# Shaping a minibinder for a GNAT family acetyltransferase

The target is a GNAT family acetyltransferase, one of a large group of enzymes that transfer acetyl groups from acetyl-CoA to their substrates. The site considered here is built mostly from beta strands, with loops and helices contributing the rest. Its surface mixes tryptophans and small nonpolar residues with many arginines and a few acidic side chains.

Target sequence: MPGPIVTEGDRVTLRTVERDDAAHLQRSCTDPRIRHSLGSVHHRSREQQADGIEHWVEDDGSVVAVVCVDDEDAPPGQPAADETTPIGSFSARHVDSDRAWLAYWLRPEYTGSGYGRDMATTGIDYVFAQYGVHNVSAAAYDFNEASRGLLAAMGFTEVGRRREARYIDGGYADEVWYDVLRREWTADRER

Starting minibinder, 82 residues long: QSDKELDPQFMFFLNADQVKRFMREAREEIARVRRELETVTDGRRAAELQAYLEYLLLMLEFLQQENRYYEREARRRGGEGQ

The two are predicted to dock like this:
């Protein structure tokens, strides 16, 4: 189960990643509806995923959170299994530098309903509020219309592209890179 | 067969040796793309190369940040033995 609340959105909470979340995080490299959007070609066992928690999640230069939908009675501290539902993950690497790098995903059953926007805006707000990063970067494959649409709607700018960067699901996909500056993010949020 | 492992979406799974290798490969590819940009005359091709160059520069920046992470890890573990 995920741990205490790190930050809250309108519909989601971002909670600490705990070792028992390894099975949830494993979805990112096993479920084809997720792994293809992330470009993951390496599967990880539950134990390998749990070991990665110690390596990446506990790094001071990283923000990693389980994205949750909490029941009404869910505590801000450690929830019971029936008090929250893990629906995805949000991460930002290198928050101790000028540029942080995002990765995020949702379980497919929670896409298309506004959870992605709430997750991403909540996580990016936290990164800019807690760290001195100048900008935040994210990437999406050209076929990932949902992620690209979300990035555009949040005010990200396309800043690079690699044509036919990856062979995924029987075809080549372009990879598109985006960023948003602190001043751009702050201006949009004041509206 | 090309450098298919230069995909930043798998960056959370790179080890220190892969990061150093990918930095070398990214620098080589940047140099190649810059040379091609010096002679390209077709506007569409030039725009495609410029977008690719910007991608490579961002990828190299990420890899340099990852390399600094692994260098810090190595010093921490090595310092424990002193």
């Amino acid at each position: 189960m995920p741990g205490p609340i790190v930050t809250e959105g309108d519909r989601v909470t971002l909670r600490t990643v705990e070792r028992d979340d390894a099975a949830h995080l494993q979805r990112s490299c096993t479920d084809p509806r997720i792994r293809h959007s992330l470009g993951s070609v390496h599967h990880r066992s539950r134990e390998q995923q749990a070991d990665g928690i110690e390596h990446w999640v506990e790094d001071d230069g990283s923000v990693v959170a389980v994205v949750c939908v909490d029941d009404e009675d869910a505590p801000p501290g450690q929830p019971a299994a029936d008090e929250t539902t893990p629906i995805g993950s949000f991460s930002a690497r290198h928050v101790d530098s000028d540029r942080a790098w995002l990765a995020y995903w949702l379980r497919p059953e929670y896409t298309g309903s506004g959870y992605g926007r709430d997750m991403a805006t909540t996580g990016i707000d936290y990164v800019f509020a807690q760290y001195g990063v100048h900008n935040v970067s994210a990437a999406a494959y050209d076929f990932n219309e949902a992620s690209r649409g979300l990035l555009a709607a949040m005010g990200f700018t396309e800043v690079g592209r690699r044509r036919e960067a990856r062979y995924i699901d029987g075809g080549y996909a372009d990879e598109v890179w985006y960023d948003v500056l602190r001043r751009e993010w702050t201006a949009d949020r004041e509206r | 067969q090309s450098d298919k492992e230069l995909d930043p979406q798998f960056m959370f799974f790179l080890n220190a040796d892969q990061v150093k290798r990918f930095m070398r490969e990214a620098r080589e590819e940047i140099a190649r793309v810059r040379r091609e940009l010096e002679t390209v005359t077709d506007g569409r091709r030039a725009a495609e190369l410029q977008a690719y160059l910007e991608y490579l520069l961002l990828m190299l920046e990420f890899l340099q940040q990852e390399n600094r992470y692994y260098e810090r890890e190595a010093r921490r573990r090595g310092g424990e033995g002193q």

All the structures and outcomes below come from model predictions, and none from experiment. Each variant is made from the best design so far, called the baseline, and compared with it. Replacements are always in the binder.

## 1. What does F12->M do?

It is predicted to weaken binding. F12, in the binder's first helix, rests against target R93 and A103. Methionine is also hydrophobic, but a flexible chain may be a poor substitute for a flat ring beside an arginine. The model finds no reliable placement for this variant, so its contacts are unknown, and the starting design remains the baseline.

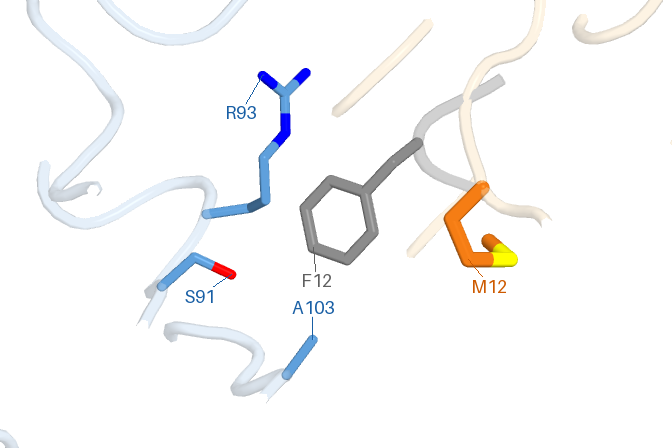
F12->M laid onto the baseline pose, with the old side chain in gray, the new one in orange and target S91, R93 and A103 in blue. These views use one predicted model apiece and draw its polar contacts as dashes; the description keeps to bonds found in a majority of the models.

## 2. How does L58->W fare?

Predicted affinity falls sharply. L58 sits in the binder's third helix, nestled among target R99, W101, V159 and W177. With tryptophan there, no dependable complex emerges. A likely reason is that a space already bordered by two target tryptophans has little room for another bulky ring.

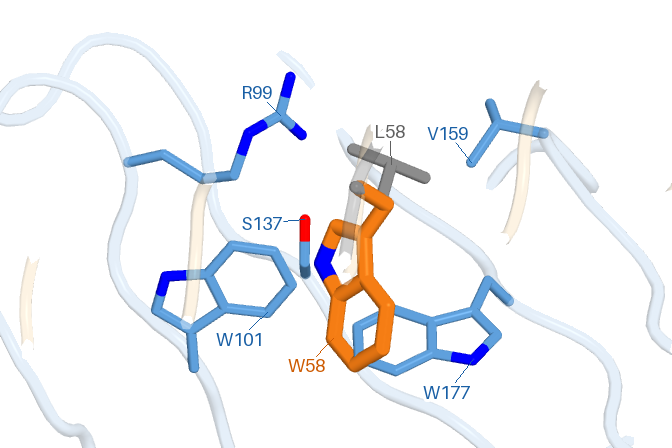
L58->W overlaid on the baseline pose, among target R99, W101, V159 and W177.

## 3. What happens with A51->Q/L58->D?

This variant is a far poorer predicted binder, with no clear bound position. In the baseline, A51 of the third helix makes a backbone-to-backbone hydrogen bond with target R161, which glutamine could in principle keep. Aspartate at 58 would put a charge where leucine covers largely nonpolar surface. That looks costly, but the two replacements come together, so neither can be assigned the loss.

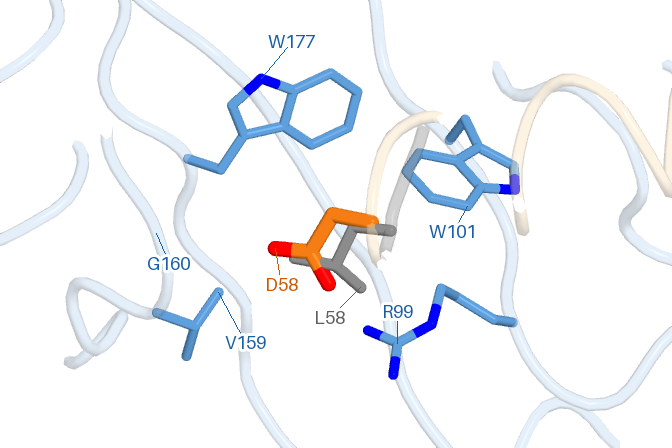
L58->D superimposed on the baseline pose, with target R99, W101, V159, G160 and W177.

## 4. What is the effect of Y52->W?

The variant is predicted to bind much more weakly. Y52, in the third helix, lies against target R162 while its backbone hydrogen-bonds to that of target R161. Aromatic rings often pair well with arginine, yet the tryptophan version cannot be placed with any certainty. The size and shape of the ring may matter as much as its aromatic character.

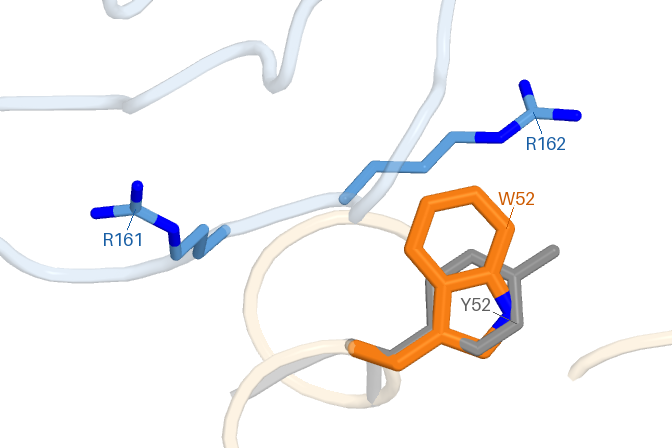
Y52->W laid onto the baseline pose beside target R161 and R162.

## 5. What comes of R72->P?

It is predicted to weaken binding greatly. R72, late in the third helix, forms a salt bridge with target D96. Proline removes the charge and also lacks the backbone NH that a helix uses for hydrogen bonding. No trustworthy pose results, plausibly because both the bridge and the local helix suffer.

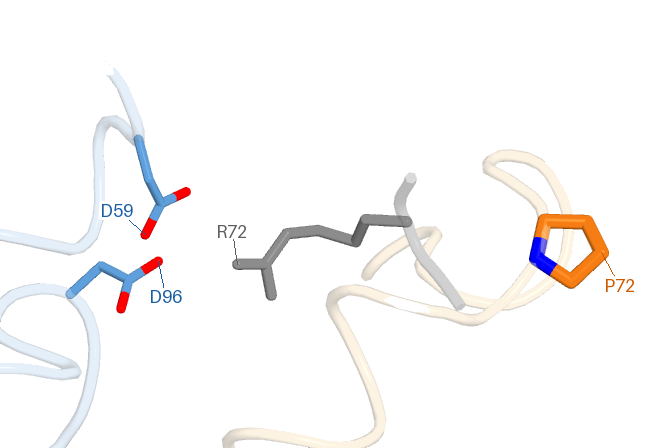
R72->P overlaid on the baseline pose near target D59 and D96.

## 6. How does F62->V compare?

Predicted affinity falls steeply. F62 reaches from the third helix to target H94 and W101, forming an aromatic cluster. Valine is probably too short to fill that space, and its branched shape is less suited to a helix. The variant's position on the target is too uncertain to confirm either idea.

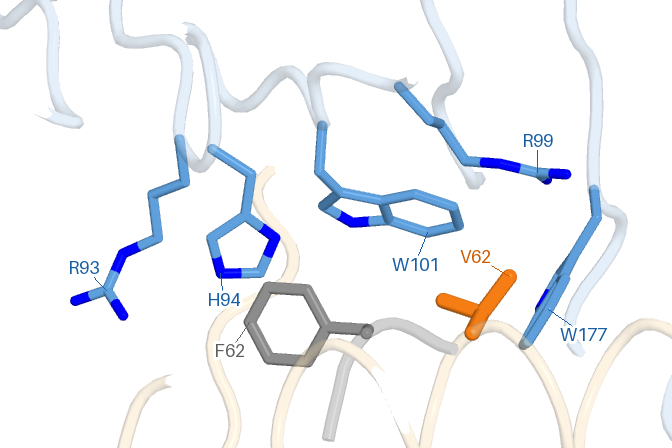
F62->V with target R93, H94, R99, W101 and W177.

## 7. What does E48->Q change?

The result is a poorer predicted binder. E48, in the third helix, lies along target R163 and forms a salt bridge with it. Glutamine has nearly the same shape but no charge. Although the model does not settle on a complex, so conservative a replacement suggests that the charge itself is useful.

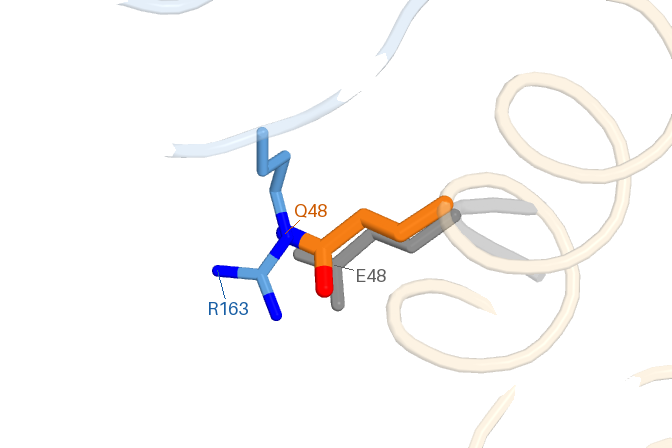
E48->Q next to target R163.

## 8. What happens with R72->Q?

The variant is predicted to bind more weakly, and its placement is unresolved. Glutamine suits a helix but cannot reproduce the salt bridge to target D96. The loss is smaller than with proline, consistent with both replacements forfeiting the charge pair and proline also disturbing the backbone.

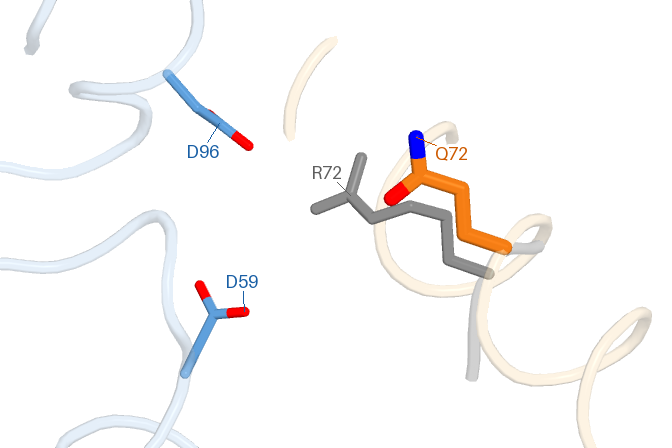
R72->Q superimposed on the baseline pose, with target D59 and D96.

## 9. How does Y52->D fare?

It is a much poorer predicted binder, again without a well-defined pose. Aspartate might seem a natural partner for target R162, but it gives up the broad ring that lies against that arginine. Taken with the tryptophan variant, this suggests that tyrosine offers a particular fit that neither extra bulk nor negative charge replaces.

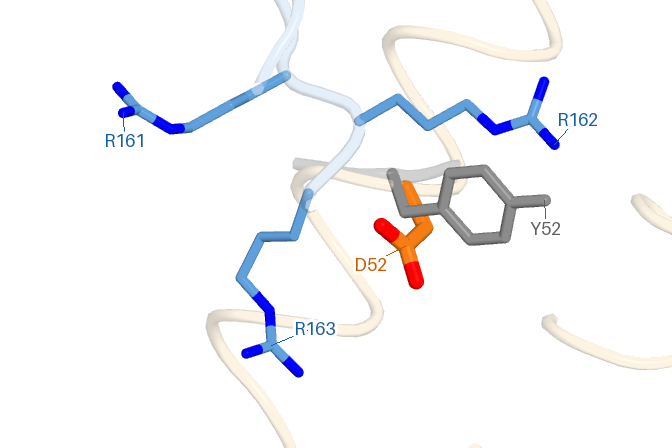
Y52->D laid onto the baseline pose alongside target R161, R162 and R163.

## 10. What is the effect of E61->Q?

Predicted affinity falls. E61, in the third helix, forms a salt bridge with target R99 and leans on target W101. Glutamine could plausibly keep the packing, so the missing charge is the likelier cause, though there is no reliable structure to check. The starting design is still the baseline.

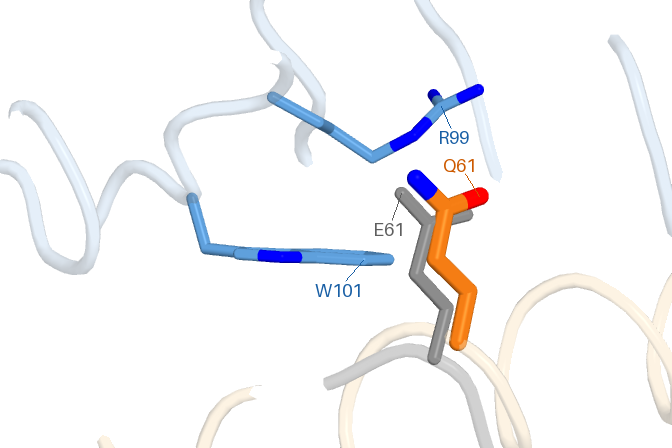
E61->Q with target R99 and W101.

## 11. What does P8->Y do?

It is predicted to strengthen binding greatly. Proline at this first-helix position touches target E175 and W177. Tyrosine keeps the W177 contact and extends across target L102, A138 and A139. It also hydrogen-bonds to the backbones of target L102 and S137, while its own backbone bonds to target E175.

Tyrosine seems to suit this spot because its ring covers nonpolar surface while its hydroxyl finds polar partners on the strands. Elsewhere, binder F12 gains contact with target W101 and binder E66 with target R93, while binder Y52 loses its backbone bond to target R161. This variant becomes the baseline.

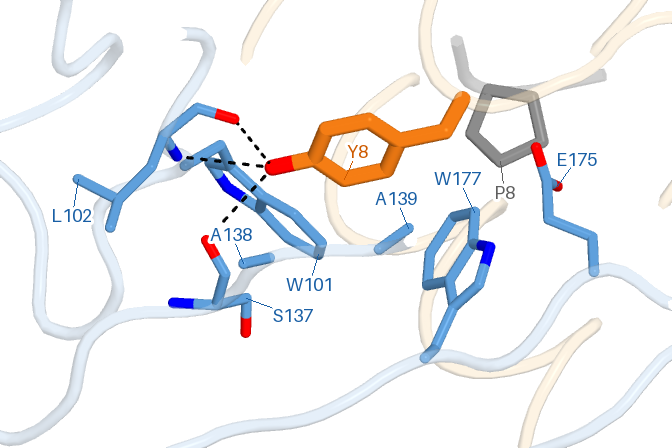
P8->Y among target L102, S137, A138, A139, E175 and W177.

## 12. What comes of E54->N?

Predicted affinity rises. E54, in the third helix, only grazes target V159 and G160, whereas asparagine hydrogen-bonds to the backbone of V159. Its amide can donate a hydrogen bond, which a charged glutamate cannot, and that may explain the gain.

Binder D7 also settles against target Y141 and R166, and binder F12 reaches target W56, while binder E66 loses its packing against target R93. N54 joins Y8 in the baseline.

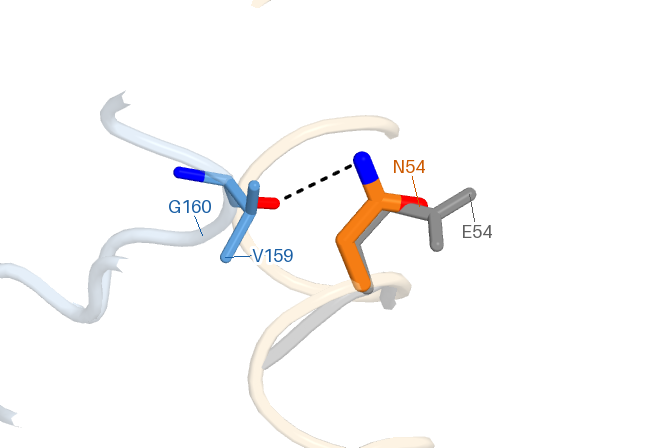
E54->N beside target V159 and G160.

## 13. How does D7->V compare?

This variant is predicted to bind far more weakly. D7, in the loop before the first helix, hydrogen-bonds to target Y141 and forms a salt bridge with target R166, though it also sits near the like charge of target E175. Valine can make neither bond.

The binder shifts, leaving V7 just brushing target Y104, W105, N144 and S147, and binder Y8 loses its hydrogen bonds. The aspartate's partners apparently outweigh any repulsion and help hold its neighbor in place. The baseline keeps D7.

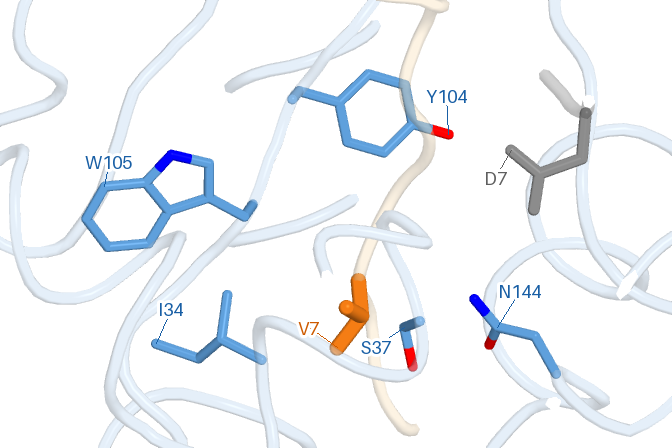
D7->V with the old binder laid onto the new pose, near target I34, S37, Y104, W105 and N144.

## 14. What happens with Y8->K/F12->Y?

Predicted affinity falls a long way. The binder moves, and K8 merely skims target L38 and Y141 in place of tyrosine's network on the strands. Y12 hardly reaches target R93, whereas phenylalanine fits against target W56, R93, W101 and A103. Binder D7 also loses its hold on target Y141.

Both replacements add polarity where rings were packed, so either or both could be responsible. Neither is carried forward.

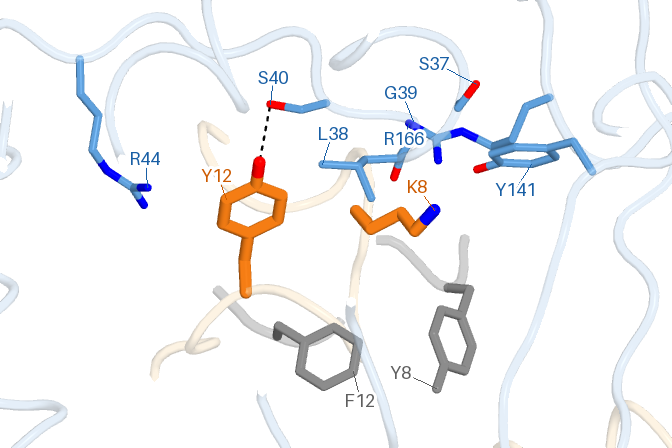
Y8->K/F12->Y with the old binder laid onto the new pose, showing target L38, R44, Y141 and R166.

## 15. What does D3->I/Y55->V change?

The pair makes a better predicted binder. D3, in the opening loop, has no consistent contact with the target, and isoleucine only brushes target R162. In the third helix, valine at 55 keeps tyrosine's contacts with target G160, R161 and W177 but gives up R162. Binder F12 also loses touch with target W56.

These contacts do not explain the gain, and neither replacement is tested alone. Both enter the baseline.

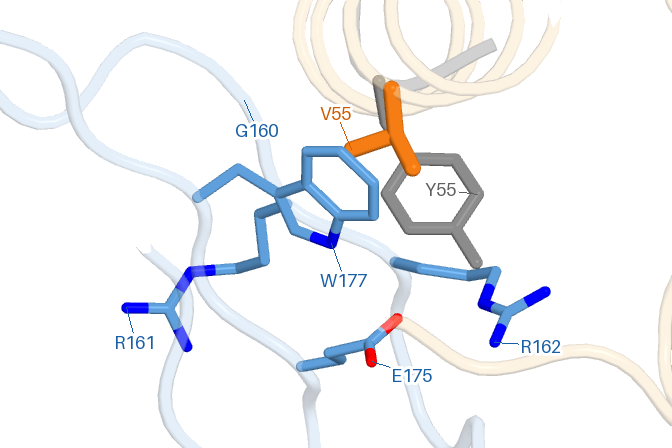
Y55->V with target G160, R161, R162, E175 and W177.

## 16. How does F10->Q/E66->Y fare?

Predicted binding is about the same. F10, in the first helix, rests on target H42, while glutamine finds no lasting partner. In the third helix, E66 has a salt bridge to target R93 and a hydrogen bond to target H94, which tyrosine trades for packing against H94.

Other contacts rearrange too: the backbone of binder K4 gains a bond to target R162, for example, as that of binder E5 loses one to target R166. Gains and losses may cancel, and the baseline stays as it is.

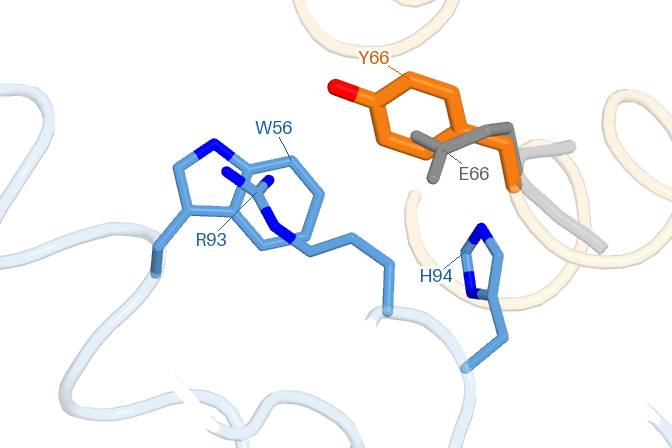
E66->Y near target W56, R93 and H94.

## 17. What is the effect of L6->R?

It is predicted to weaken binding substantially. Leucine and arginine at this loop position both hydrogen-bond to target R162 through the backbone. However, the binder shifts, breaking the bonds from binder E5 to target R166 and from binder D7 to target Y141. A new positive charge near the target's arginines may unsettle the loop. L6 is retained.

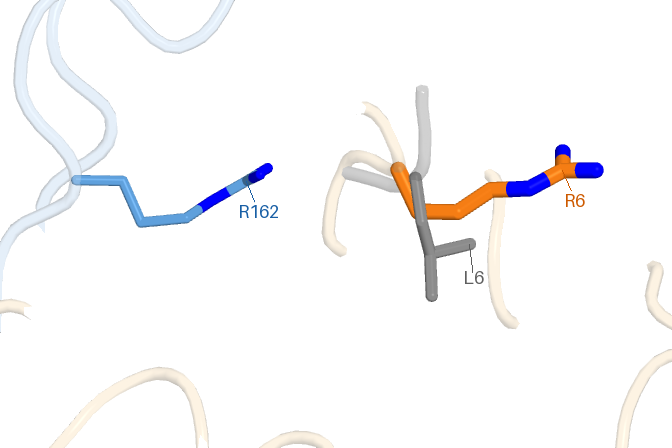
L6->R beside target R162.

## The resulting design

The best design overall is variant 15, which carries D3->I/P8->Y/E54->N/Y55->V relative to the start. It is predicted to bind much more tightly than the starting design, and its modelled interface is well defined.

Final sequence: QSIKELDYQFMFFLNADQVKRFMREAREEIARVRRELETVTDGRRAAELQAYLNVLLLMLEFLQQENRYYEREARRRGGEGQ

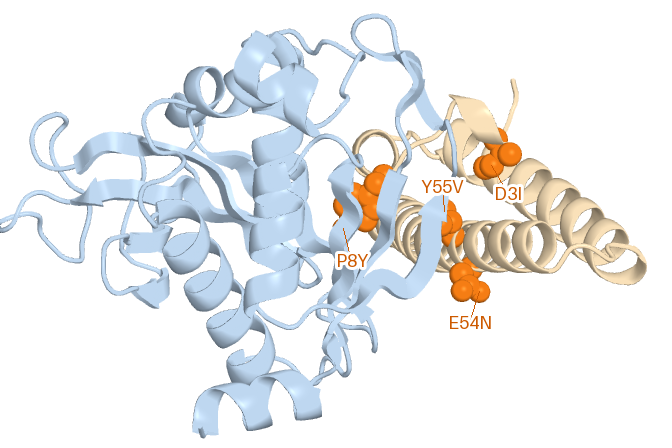
The whole final complex, with the target in pale blue, the binder in pale orange and the side chains that differ from the start as orange spheres.

## What this target wants from a binder

In the binder's first helix, the predictions favor tyrosine at 8, packed against the target's strands and bonded to their backbone, and phenylalanine at 12. Just before that helix, they favor aspartate at 7, engaging target Y141 and R166.

Along the third helix, they favor tyrosine at 52 against target R162, asparagine at 54 for the backbone of target V159, and leucine at 58 and phenylalanine at 62 around target W101. Valine serves at 55, at least alongside isoleucine at 3. Complementary charges are preferred to glutamine where binder E48 meets target R163, binder E61 meets target R99 and binder R72 meets target D96. The salt bridge from binder E66 appears more negotiable, though it is only replaced as part of a pair.

The predictions argue against tryptophan at binder positions 52 and 58, small side chains in place of the rings at 52 and 62, proline at 72 and arginine at 6. Charges at the packed positions 8 and 58 also look risky, although that evidence comes from paired replacements.